Target, 1,4-dihydroxy-2-naphthoyl-CoA hydrolase from Bacteroidota: MKTISATKHIEVCFSDVDSLQIVWHGKYVKYFEDAREYFGKKYNFGYMTFYEHKCMLPLVDLEVSYKKMVAYDEILRVEITYVPTESAKVIFTYEIFNQSDELVCTGKTVQVMTSVDKKLMLTNPDFVKDWKQKWLEAN

Starting design, an 86-residue minibinder: GASAAVDRRRLERVLAAMESAAEAADRLFERFRAQGFFDVTVRFRFPDPFNDELPVELTFRANGSRSIRSPDPASARRLARLFFNS

Predicted starting complex, target first:
């Protein structure tokens, strides 16, 4: 099965760090969001694409694993990977590396597909099936 | 002594990280509540301040539930006492 991924570089801003110039641990949630936005734009698989098809993508699960602290002067490389599933879910994994190519943080998000009135979808909508066929399936 | 001081600093860093994670979780819950979604689970894993070869996992649920888990249950109990009961 093919893997779909994207790489987003993020400059650590002064507002991202505490008084010791270490990135606030809660900030990594925002970095995952930025990576999802980038992925969505690159592959036409973002919130606006889903909204145009009358679908919402509420987050139901978020995992963050902290490995190393990150300082103000760093550029982070966020690697986001789409994890295929047969259910009407969007699952991403994340790996964040510092400039020394060391793994500093990992994560996972699970979003479910709902109608605009918050009803859970039981099967993937056609546009998602088409997207999966385009990017995951060969020939 | 010096060992106690090192352990205290490591513990203080993890507690500060847990507080930062809690603030991020609260912002997420508020944002999703505004969108009408109420069933979100957020998990954060840190190096255990008492045994840095082990993880400690802090879980927040939208219903207000909070818990700490670790392969070392004593670490989980210490952290829960310090973080939730202060």
């Amino acid at each position: 099965m093919k893997t779909i991924s994207a790489t987003k570089h993020i400059e650590v801003c002064f507002s991202d760090v505490d008084s010791l110039q270490i990135v606030w641990h809660g900030k990594y949630v925002k970095y995952f969001e930025d990576a999802r936005e980038y992925f969505g734009k690159k592959y036409n698989f973002g919130y606006m694409t889903f909204y145009e098809h009358k679908c919402m993508l509420p987050l139901v699960d978020l995992e963050v694993s902290y490995k190393k602290m990150v300082a103000y002067d760093e550029i982070l490389r966020v690697e986001i990977t789409y994890v295929p599933t047969e259910s009407a879910k969007v699952i991403f994994t994340y790996e964040i590396f510092n400039q020394s190519d060391e793994l500093v943080c990992t994560g996972k998000t699970v979003q479910v597909m709902t109608s605009v009135d918050k009803k859970l979808m039981l099967t993937n909508p056609d546009f998602v099936k088409d997207w999966k066929q385009k990017w995951l399936e060969a020939n | 002594g010096a060992s106690a001081a090192v352990d205290r600093r490591r513990l203080e860093r993890v507690l500060a990280a847990m507080e930062s994670a809690a603030e991020a979780a609260d912002r997420l819950f508020e944002r999703f509540r505004a969108q009408g979604f109420f069933d979100v689970t957020v998990r954060f894993r840190f190096p255990d301040p008492f045994n840095d070869e082990l993880p400690v996992e802090l879980t927040f649920r939208a219903n207000g539930s909070r818990s700490i888990r670790s392969p070392d249950p004593a670490s989980a109990r210490r952290l829960a006492r310090l973080f939730f009961n202060s």

The site centres on a target strand running from Val60 to Tyr66, which mixes hydrophobic side chains with acidic Asp61 and Glu63. The binder's first strand pairs with it, while its first helix lies across target His25, Gly26, Val29 and Glu33. All structures here are computed models, and the binding outcomes are predictions drawn from them, not measurements.

Each trial alters the reference, meaning the best design so far, and is compared with it. Changes always name binder residues.

Trial 1. What does p.Ala17Trp do to the interaction with the target?

Result: It loosens the predicted interaction, so the starting design remains the reference. In the binder's helix, Ala17 rests against target His25. Tryptophan adds a hydrogen bond to that histidine and reaches target Met69, but contacts shift elsewhere, with binder Val40 and Phe44 losing target Leu59 and Val29, respectively. The large ring may disturb how the binder sits.

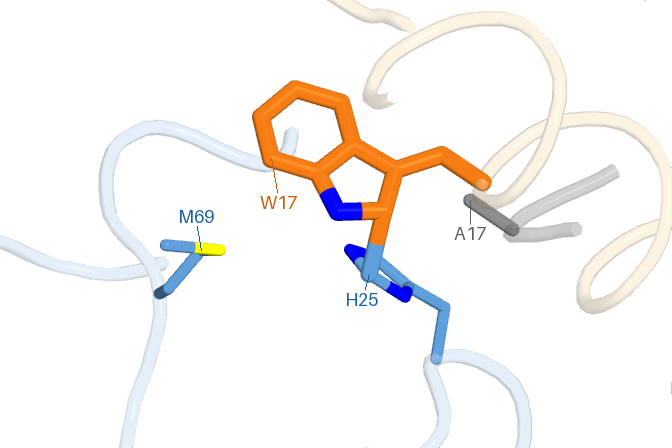
Position 17 with p.Ala17Trp beside target His25 and Met69, showing the old side chain in gray, the new in orange and target residues in blue. Throughout, dashed lines are the polar contacts of just the one model drawn; only those that persist from model to model count as bonds in the text.

Trial 2. If p.Ala24Leu + p.Thr41Ser + p.Phe44Val goes into the binder, is the complex more or less stable?

Result: Less stable in the model, and the changes are dropped. The binder adopts a different pose. Its residue 24 leaves target Gly26, residue 41 trades backbone bonds with target Val60 and Leu62 for contact with Ser65, and residue 44 moves from target Val64 and Tyr66 to Leu62. The strand pairing appears to slip, though no single change can be blamed.

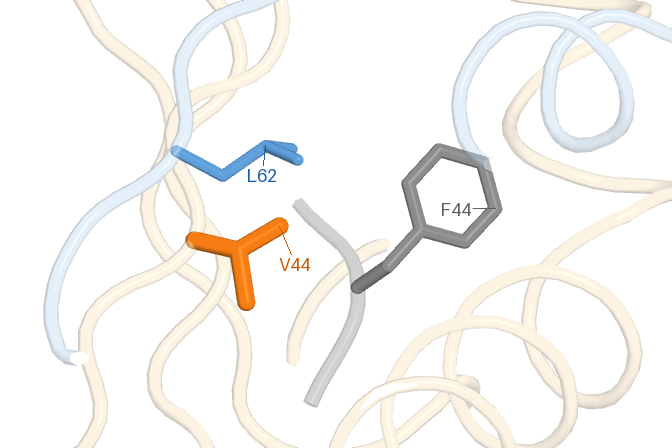
The p.Phe44Val change near target Leu62, with the old binder overlaid on the new pose.

Trial 3. Is p.Phe32Tyr bad news for binding?

Result: Yes, predicted binding weakens, and the reference stands. Binder Phe32 lies against target Leu59, whereas tyrosine finds no lasting partner and the binder sits differently. The added hydroxyl may be hard to accommodate against this hydrophobic surface.

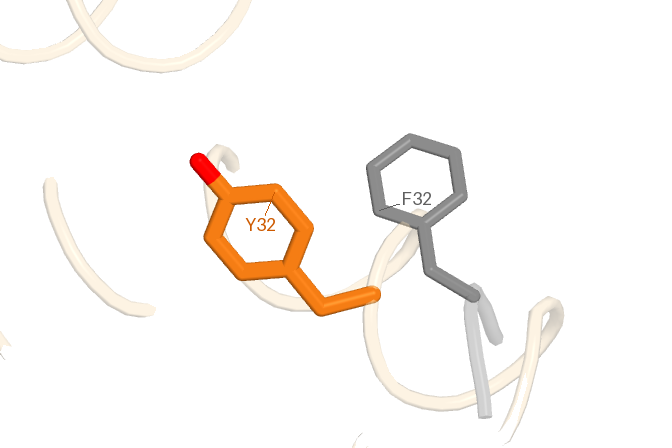
The p.Phe32Tyr change, with the old binder overlaid on the new pose and no target residue close enough to draw.

Trial 4. Is p.Ser20Ala + p.Arg43Leu + p.Arg45Glu favourable for binding the target?

Result: No, it is predicted to be strongly unfavourable and is discarded. In the reference, binder Ser20 hydrogen-bonds to the backbone of target His25 and Gly26, while binder Arg43 and Arg45 form salt bridges with target Asp61 and Glu63. The variant cannot be placed reliably. Removing both positive charges and adding a negative one beside an acidic strand is a plausible cause.

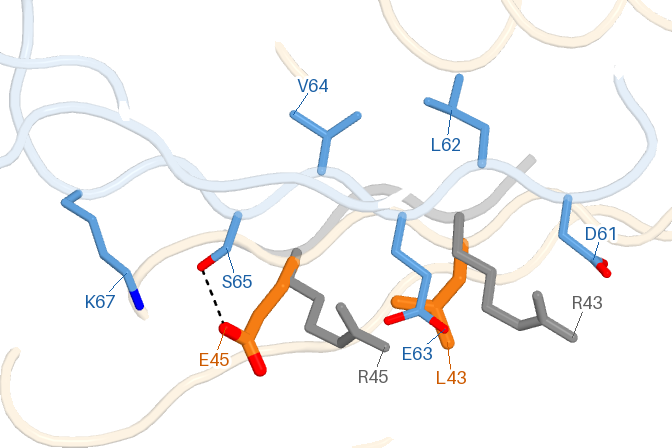
The p.Arg43Leu + p.Arg45Glu changes with target Asp61 through Ser65 and Lys67.

Trial 5. Is the effect of p.Arg13Ile + p.Phe32Asn + p.Phe46Leu on affinity enhancing, neutral or detrimental?

Result: Neutral by prediction, so the reference stays. Binder residue 13 still touches target Met69. Binder Asn32 replaces packing against target Leu59 with a hydrogen bond to its backbone, and binder Leu28 now contacts that leucine. Binder Leu46 keeps target Tyr66 but loses His25. The gains and losses may cancel.

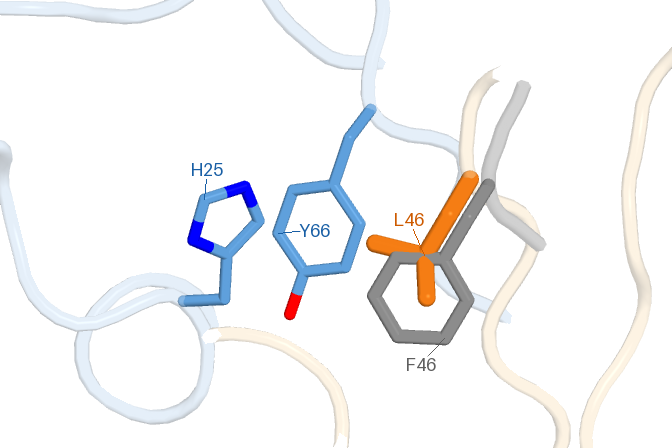
The p.Phe46Leu change with target His25 and Tyr66.

Trial 6. Is the p.Arg13Lys + p.Ala17Val + p.Arg43Phe variant worse at binding than the reference?

Result: Yes, it is predicted to be far worse and is not kept. The original residues contact target Met69, His25 and Asp61, respectively, but the variant yields no dependable arrangement to compare. Phenylalanine cannot replace the salt bridge to target Asp61, and branched valine may crowd target His25.

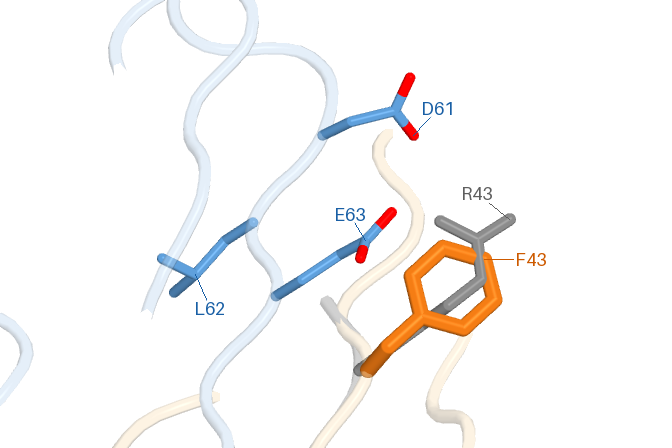
The p.Arg43Phe change with target Asp61, Leu62 and Glu63.

Trial 7. What does p.Arg43Ala do to the interaction?

Result: It loosens the modelled interaction, so arginine stays. Alanine preserves the backbone hydrogen bonds to target Leu62 and Val64 but gives up the salt bridge to Asp61 and the packing against Glu63. This isolated change suggests that the arginine side chain contributes something that strand pairing alone cannot.

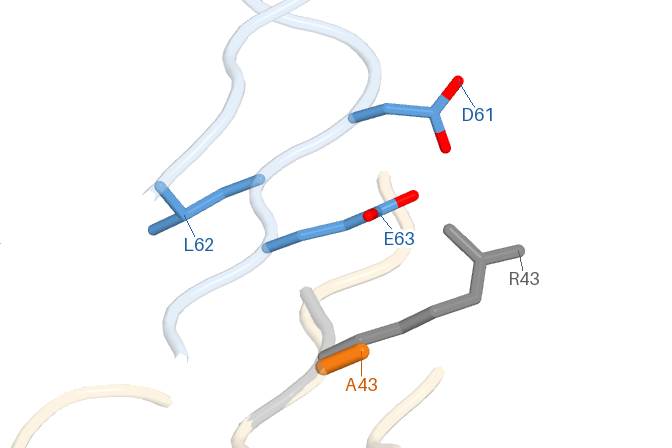
The p.Arg43Ala change with target Asp61, Leu62 and Glu63.

Trial 8. With p.Ala21Asn + p.Phe37Gln + p.Arg45Asn, is the complex more or less stable?

Result: About equally stable in the model, and the reference is unchanged. Binder residue 21, previously just grazing target Gly26, now hydrogen-bonds to its backbone and to target Tyr66. In the binder's loop, Gln37 keeps target Pro58 but loses Met56 and Lys118. Binder Asn45 retains strand pairing and exchanges the salt bridge to target Glu63 for a hydrogen bond. New polar contacts may offset the losses.

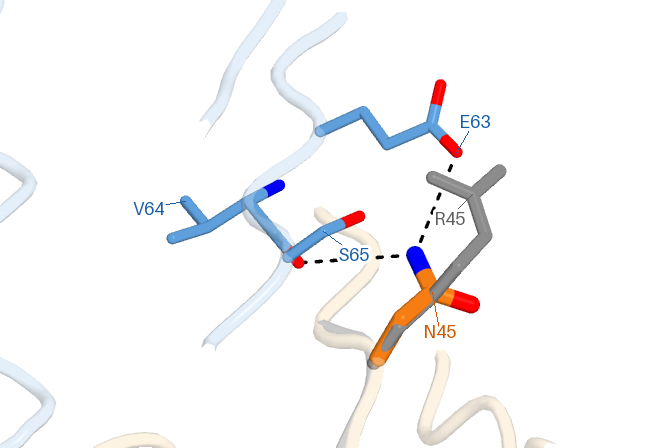
The p.Arg45Asn change with target Glu63, Val64 and Ser65.

Trial 9. Is p.Ala17Glu + p.Val40Tyr + p.Arg43Gln bad news for binding?

Result: Yes, predicted binding is much poorer, and the set is dropped. No trustworthy pose emerges. Glutamine lacks the charge that pairs with target Asp61, while larger side chains replace binder Ala17, beside target His25, and binder Val40, beside target Leu59 and Val60. Both lost attraction and crowding could contribute.

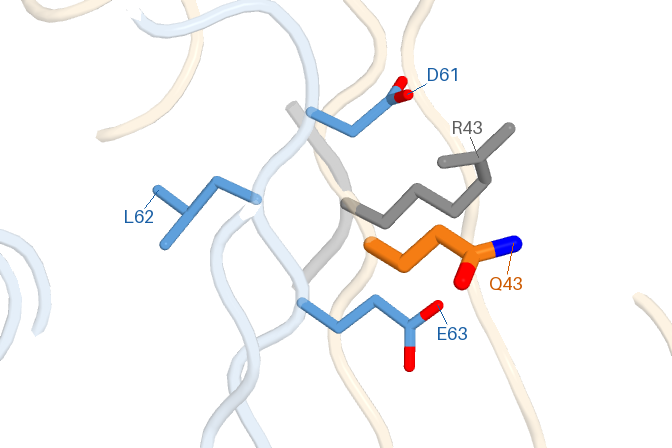
The p.Arg43Gln change with target Asp61, Leu62 and Glu63.

Trial 10. Is p.Ser20Gln a favourable change for binding?

Result: Yes, it is predicted to be favourable, and this variant becomes the reference. Serine hydrogen-bonds to the backbone of target His25 and Gly26. Glutamine keeps the His25 backbone bond, adds hydrogen bonds to the side chains of target Asp18 and His25, and lies against Trp24. Its longer reach and an amide that both donates and accepts hydrogen bonds seem to suit this polar patch.

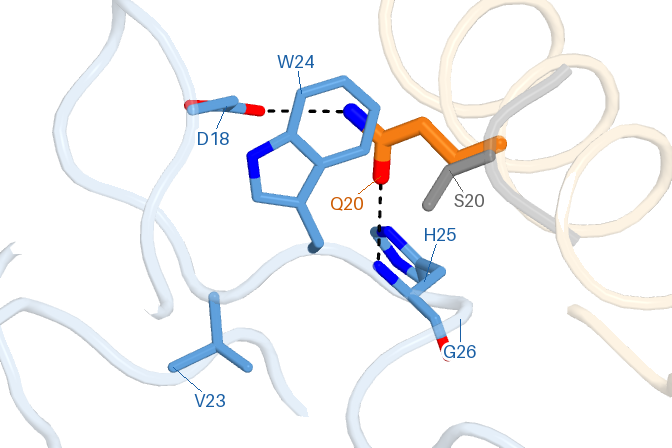
The p.Ser20Gln change with target Asp18, Val23, Trp24, His25 and Gly26.

Trial 11. How would you classify p.Ala16Arg + p.Ala17Gly + p.Phe32Ser: enhancing, neutral or detrimental?

Result: Enhancing for predicted affinity, and all three changes are carried forward. Where binder Ala16 has no lasting contact, arginine forms a salt bridge with target Asp18 and leans on Leu20. Binder Gly17 only brushes target His25, and binder Ser32 loses target Leu59. The new charge pair is the likeliest benefit, but it is not tested alone.

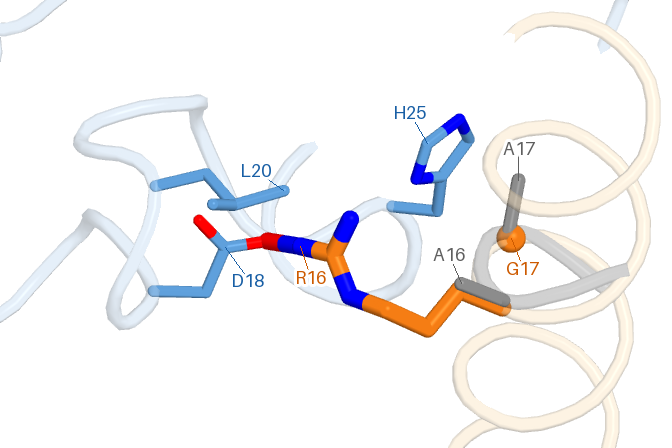
The p.Ala16Arg + p.Ala17Gly changes with target Asp18, Leu20 and His25.

Trial 12. Is the p.Arg33Ala variant worse at binding than the reference?

Result: No, it is predicted to be about equivalent, and the reference stays. Neither side chain at this helix position steadily touches the target. Elsewhere, binder Phe37 gains target Met56, while binder Arg16 loses its packing against target Leu20.

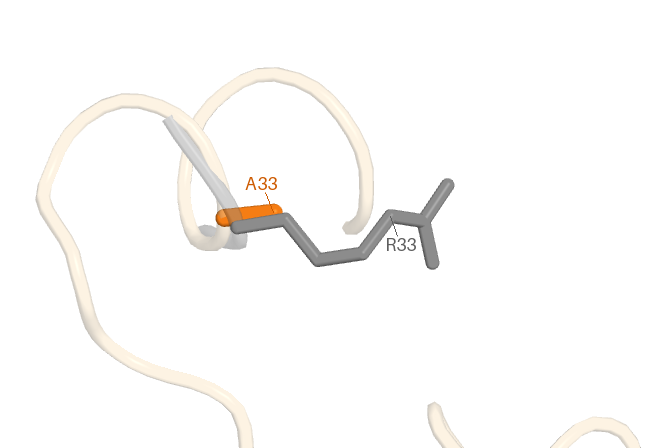
The p.Arg33Ala change, with no target residue close enough to draw.

Trial 13. What does p.Glu23Pro + p.Val40Ala + p.Phe46Trp do to the interaction?

Result: It tightens the predicted interaction, giving a new reference. Binder residue 23 remains without a steady partner. Binder Ala40 settles against target Val60, which valine only grazes in the preceding reference, and binder Trp46 offers a larger ring to the same target His25 and Tyr66. Along the helix, binder Leu28 gains target Leu62, and binder Ser32 and Ala34 gain hydrogen bonds to target Leu59 and Lys118. Broader aromatic packing or a reseated helix could explain the gain.

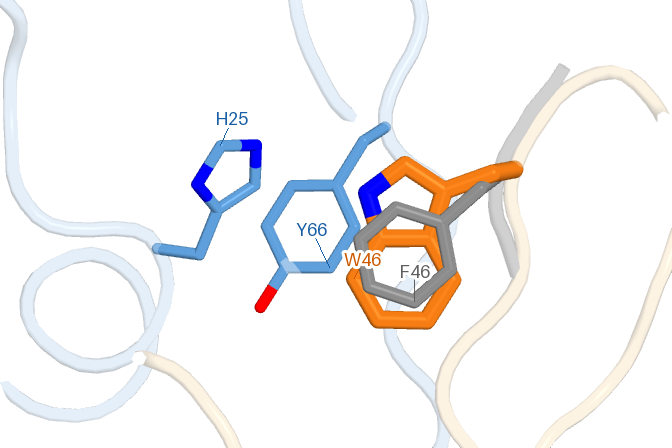
The p.Phe46Trp change with target His25 and Tyr66.

Trial 14. If p.Val42Ala goes into the binder, is the complex more or less stable?

Result: Much less stable in the model, so valine stays. Binder Val42 rests on target Leu62. With alanine, the pose changes and this residue instead pairs with the backbone of target Val64. Valine favours strands and offers more hydrophobic surface, which may help hold the alignment in this particular sequence.

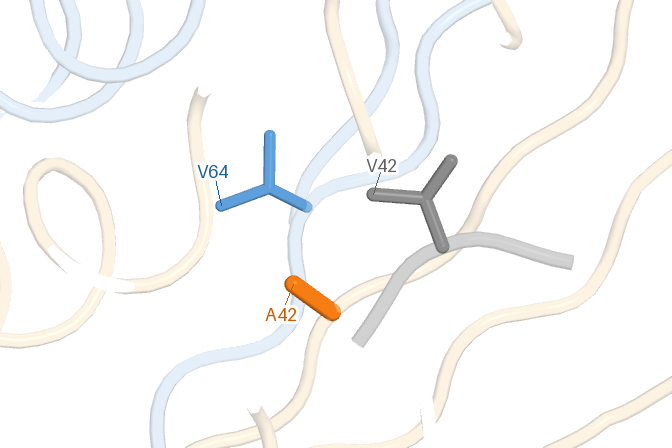
The p.Val42Ala change near target Val64, with the old binder overlaid on the new pose.

Trial 15. Is p.Gln20Arg + p.Arg45Lys + p.Pro47Ile bad news for binding?

Result: Yes, predicted binding falls sharply, and the set is discarded. Binder Arg20 keeps target Trp24 but loses glutamine's hydrogen bonds to target Asp18 and His25. Binder Lys45 preserves strand pairing and the salt bridge to target Glu63, while residue 47 stays at the margin. The lost bonds at position 20 are the leading suspect, though that change is not isolated.

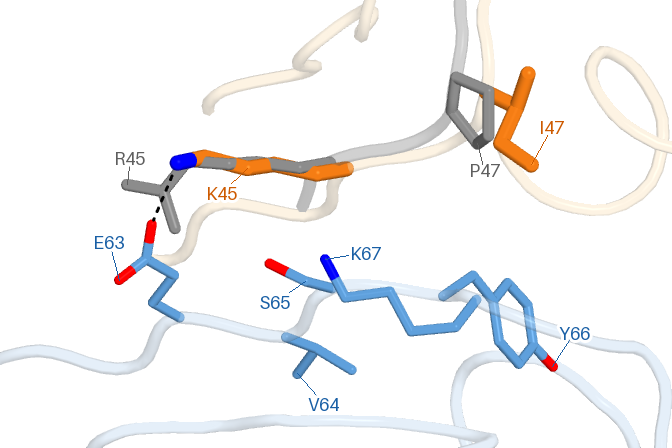
The p.Arg45Lys + p.Pro47Ile changes with target Glu63 through Lys67.

Trial 16. Is p.Phe38Pro + p.Val42Ala + p.Trp46Phe favourable for binding?

Result: It is predicted to be neutral, and the reference stands. Binder residue 38 has no lasting contact before or after, and binder Phe46 keeps target His25 and Tyr66. Here binder Ala42 stays against target Leu62, so the cost of alanine depends on context. Proline might steady the preceding loop, but the contacts do not establish what compensates.

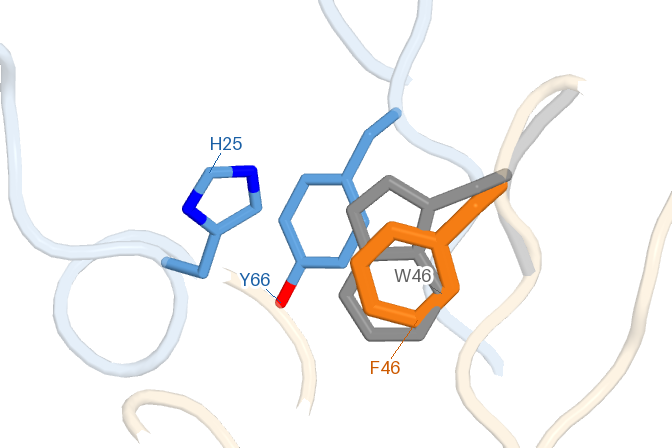
The p.Trp46Phe change with target His25 and Tyr66.

Trial 17. On the current reference, is p.Arg33Ala enhancing, neutral or detrimental?

Result: Strongly detrimental to predicted affinity, so arginine stays. Binder residue 33 again has no steady target contact, yet binder Arg16 and Gln20 both lose target Asp18, and binder Arg13 loses target Met69. New packing near target Gly26, Pro58 and Leu59 suggests that the helix shifts. The contacts do not explain why this reference is more sensitive than that of trial 12.

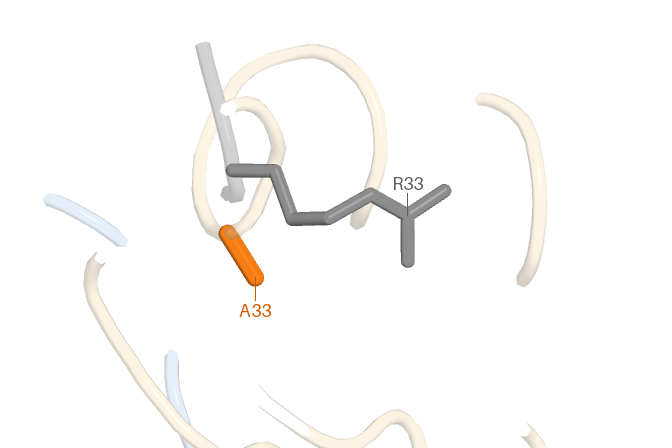
The p.Arg33Ala change, with no target residue near enough to show.

The best design overall comes from trial 13 and is predicted to bind far better than the start. It carries p.Ala16Arg + p.Ala17Gly + p.Ser20Gln + p.Glu23Pro + p.Phe32Ser + p.Val40Ala + p.Phe46Trp.

Its sequence: GASAAVDRRRLERVLRGMEQAAPAADRLFERSRAQGFFDATVRFRWPDPFNDELPVELTFRANGSRSIRSPDPASARRLARLFFNS

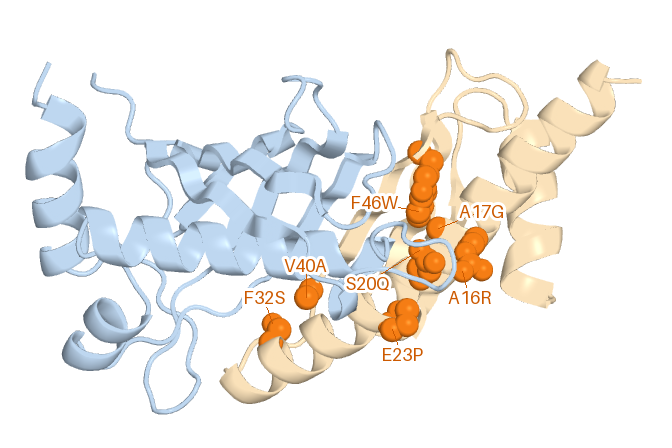
The final complex, with the target in pale blue, the binder in pale orange and side chains that differ from the start as orange spheres.

Against this target, the predictions favour a binder strand whose positions 41, 43 and 45 pair with the backbone of target Val60 through Tyr66. Arginine at binder position 43 complements target Asp61, while position 45 suits a positive or hydrogen-bonding partner for target Glu63. The alternating binder positions favour hydrophobic side chains: valine at 42, phenylalanine at 44 and a large residue such as tryptophan at 46.

On the binder's helix, the clearest preference is for glutamine at 20, reaching target Asp18 and His25. Arginine at 16 and small residues at 17, 32 and loop position 40 also feature in predicted gains, though only in combination with other changes. The models argue against removing the positive charge at 43, putting tryptophan at 17 or tyrosine at 32, and shrinking 42 on its own. They also favour keeping binder Arg33, which can matter without steadily touching the target.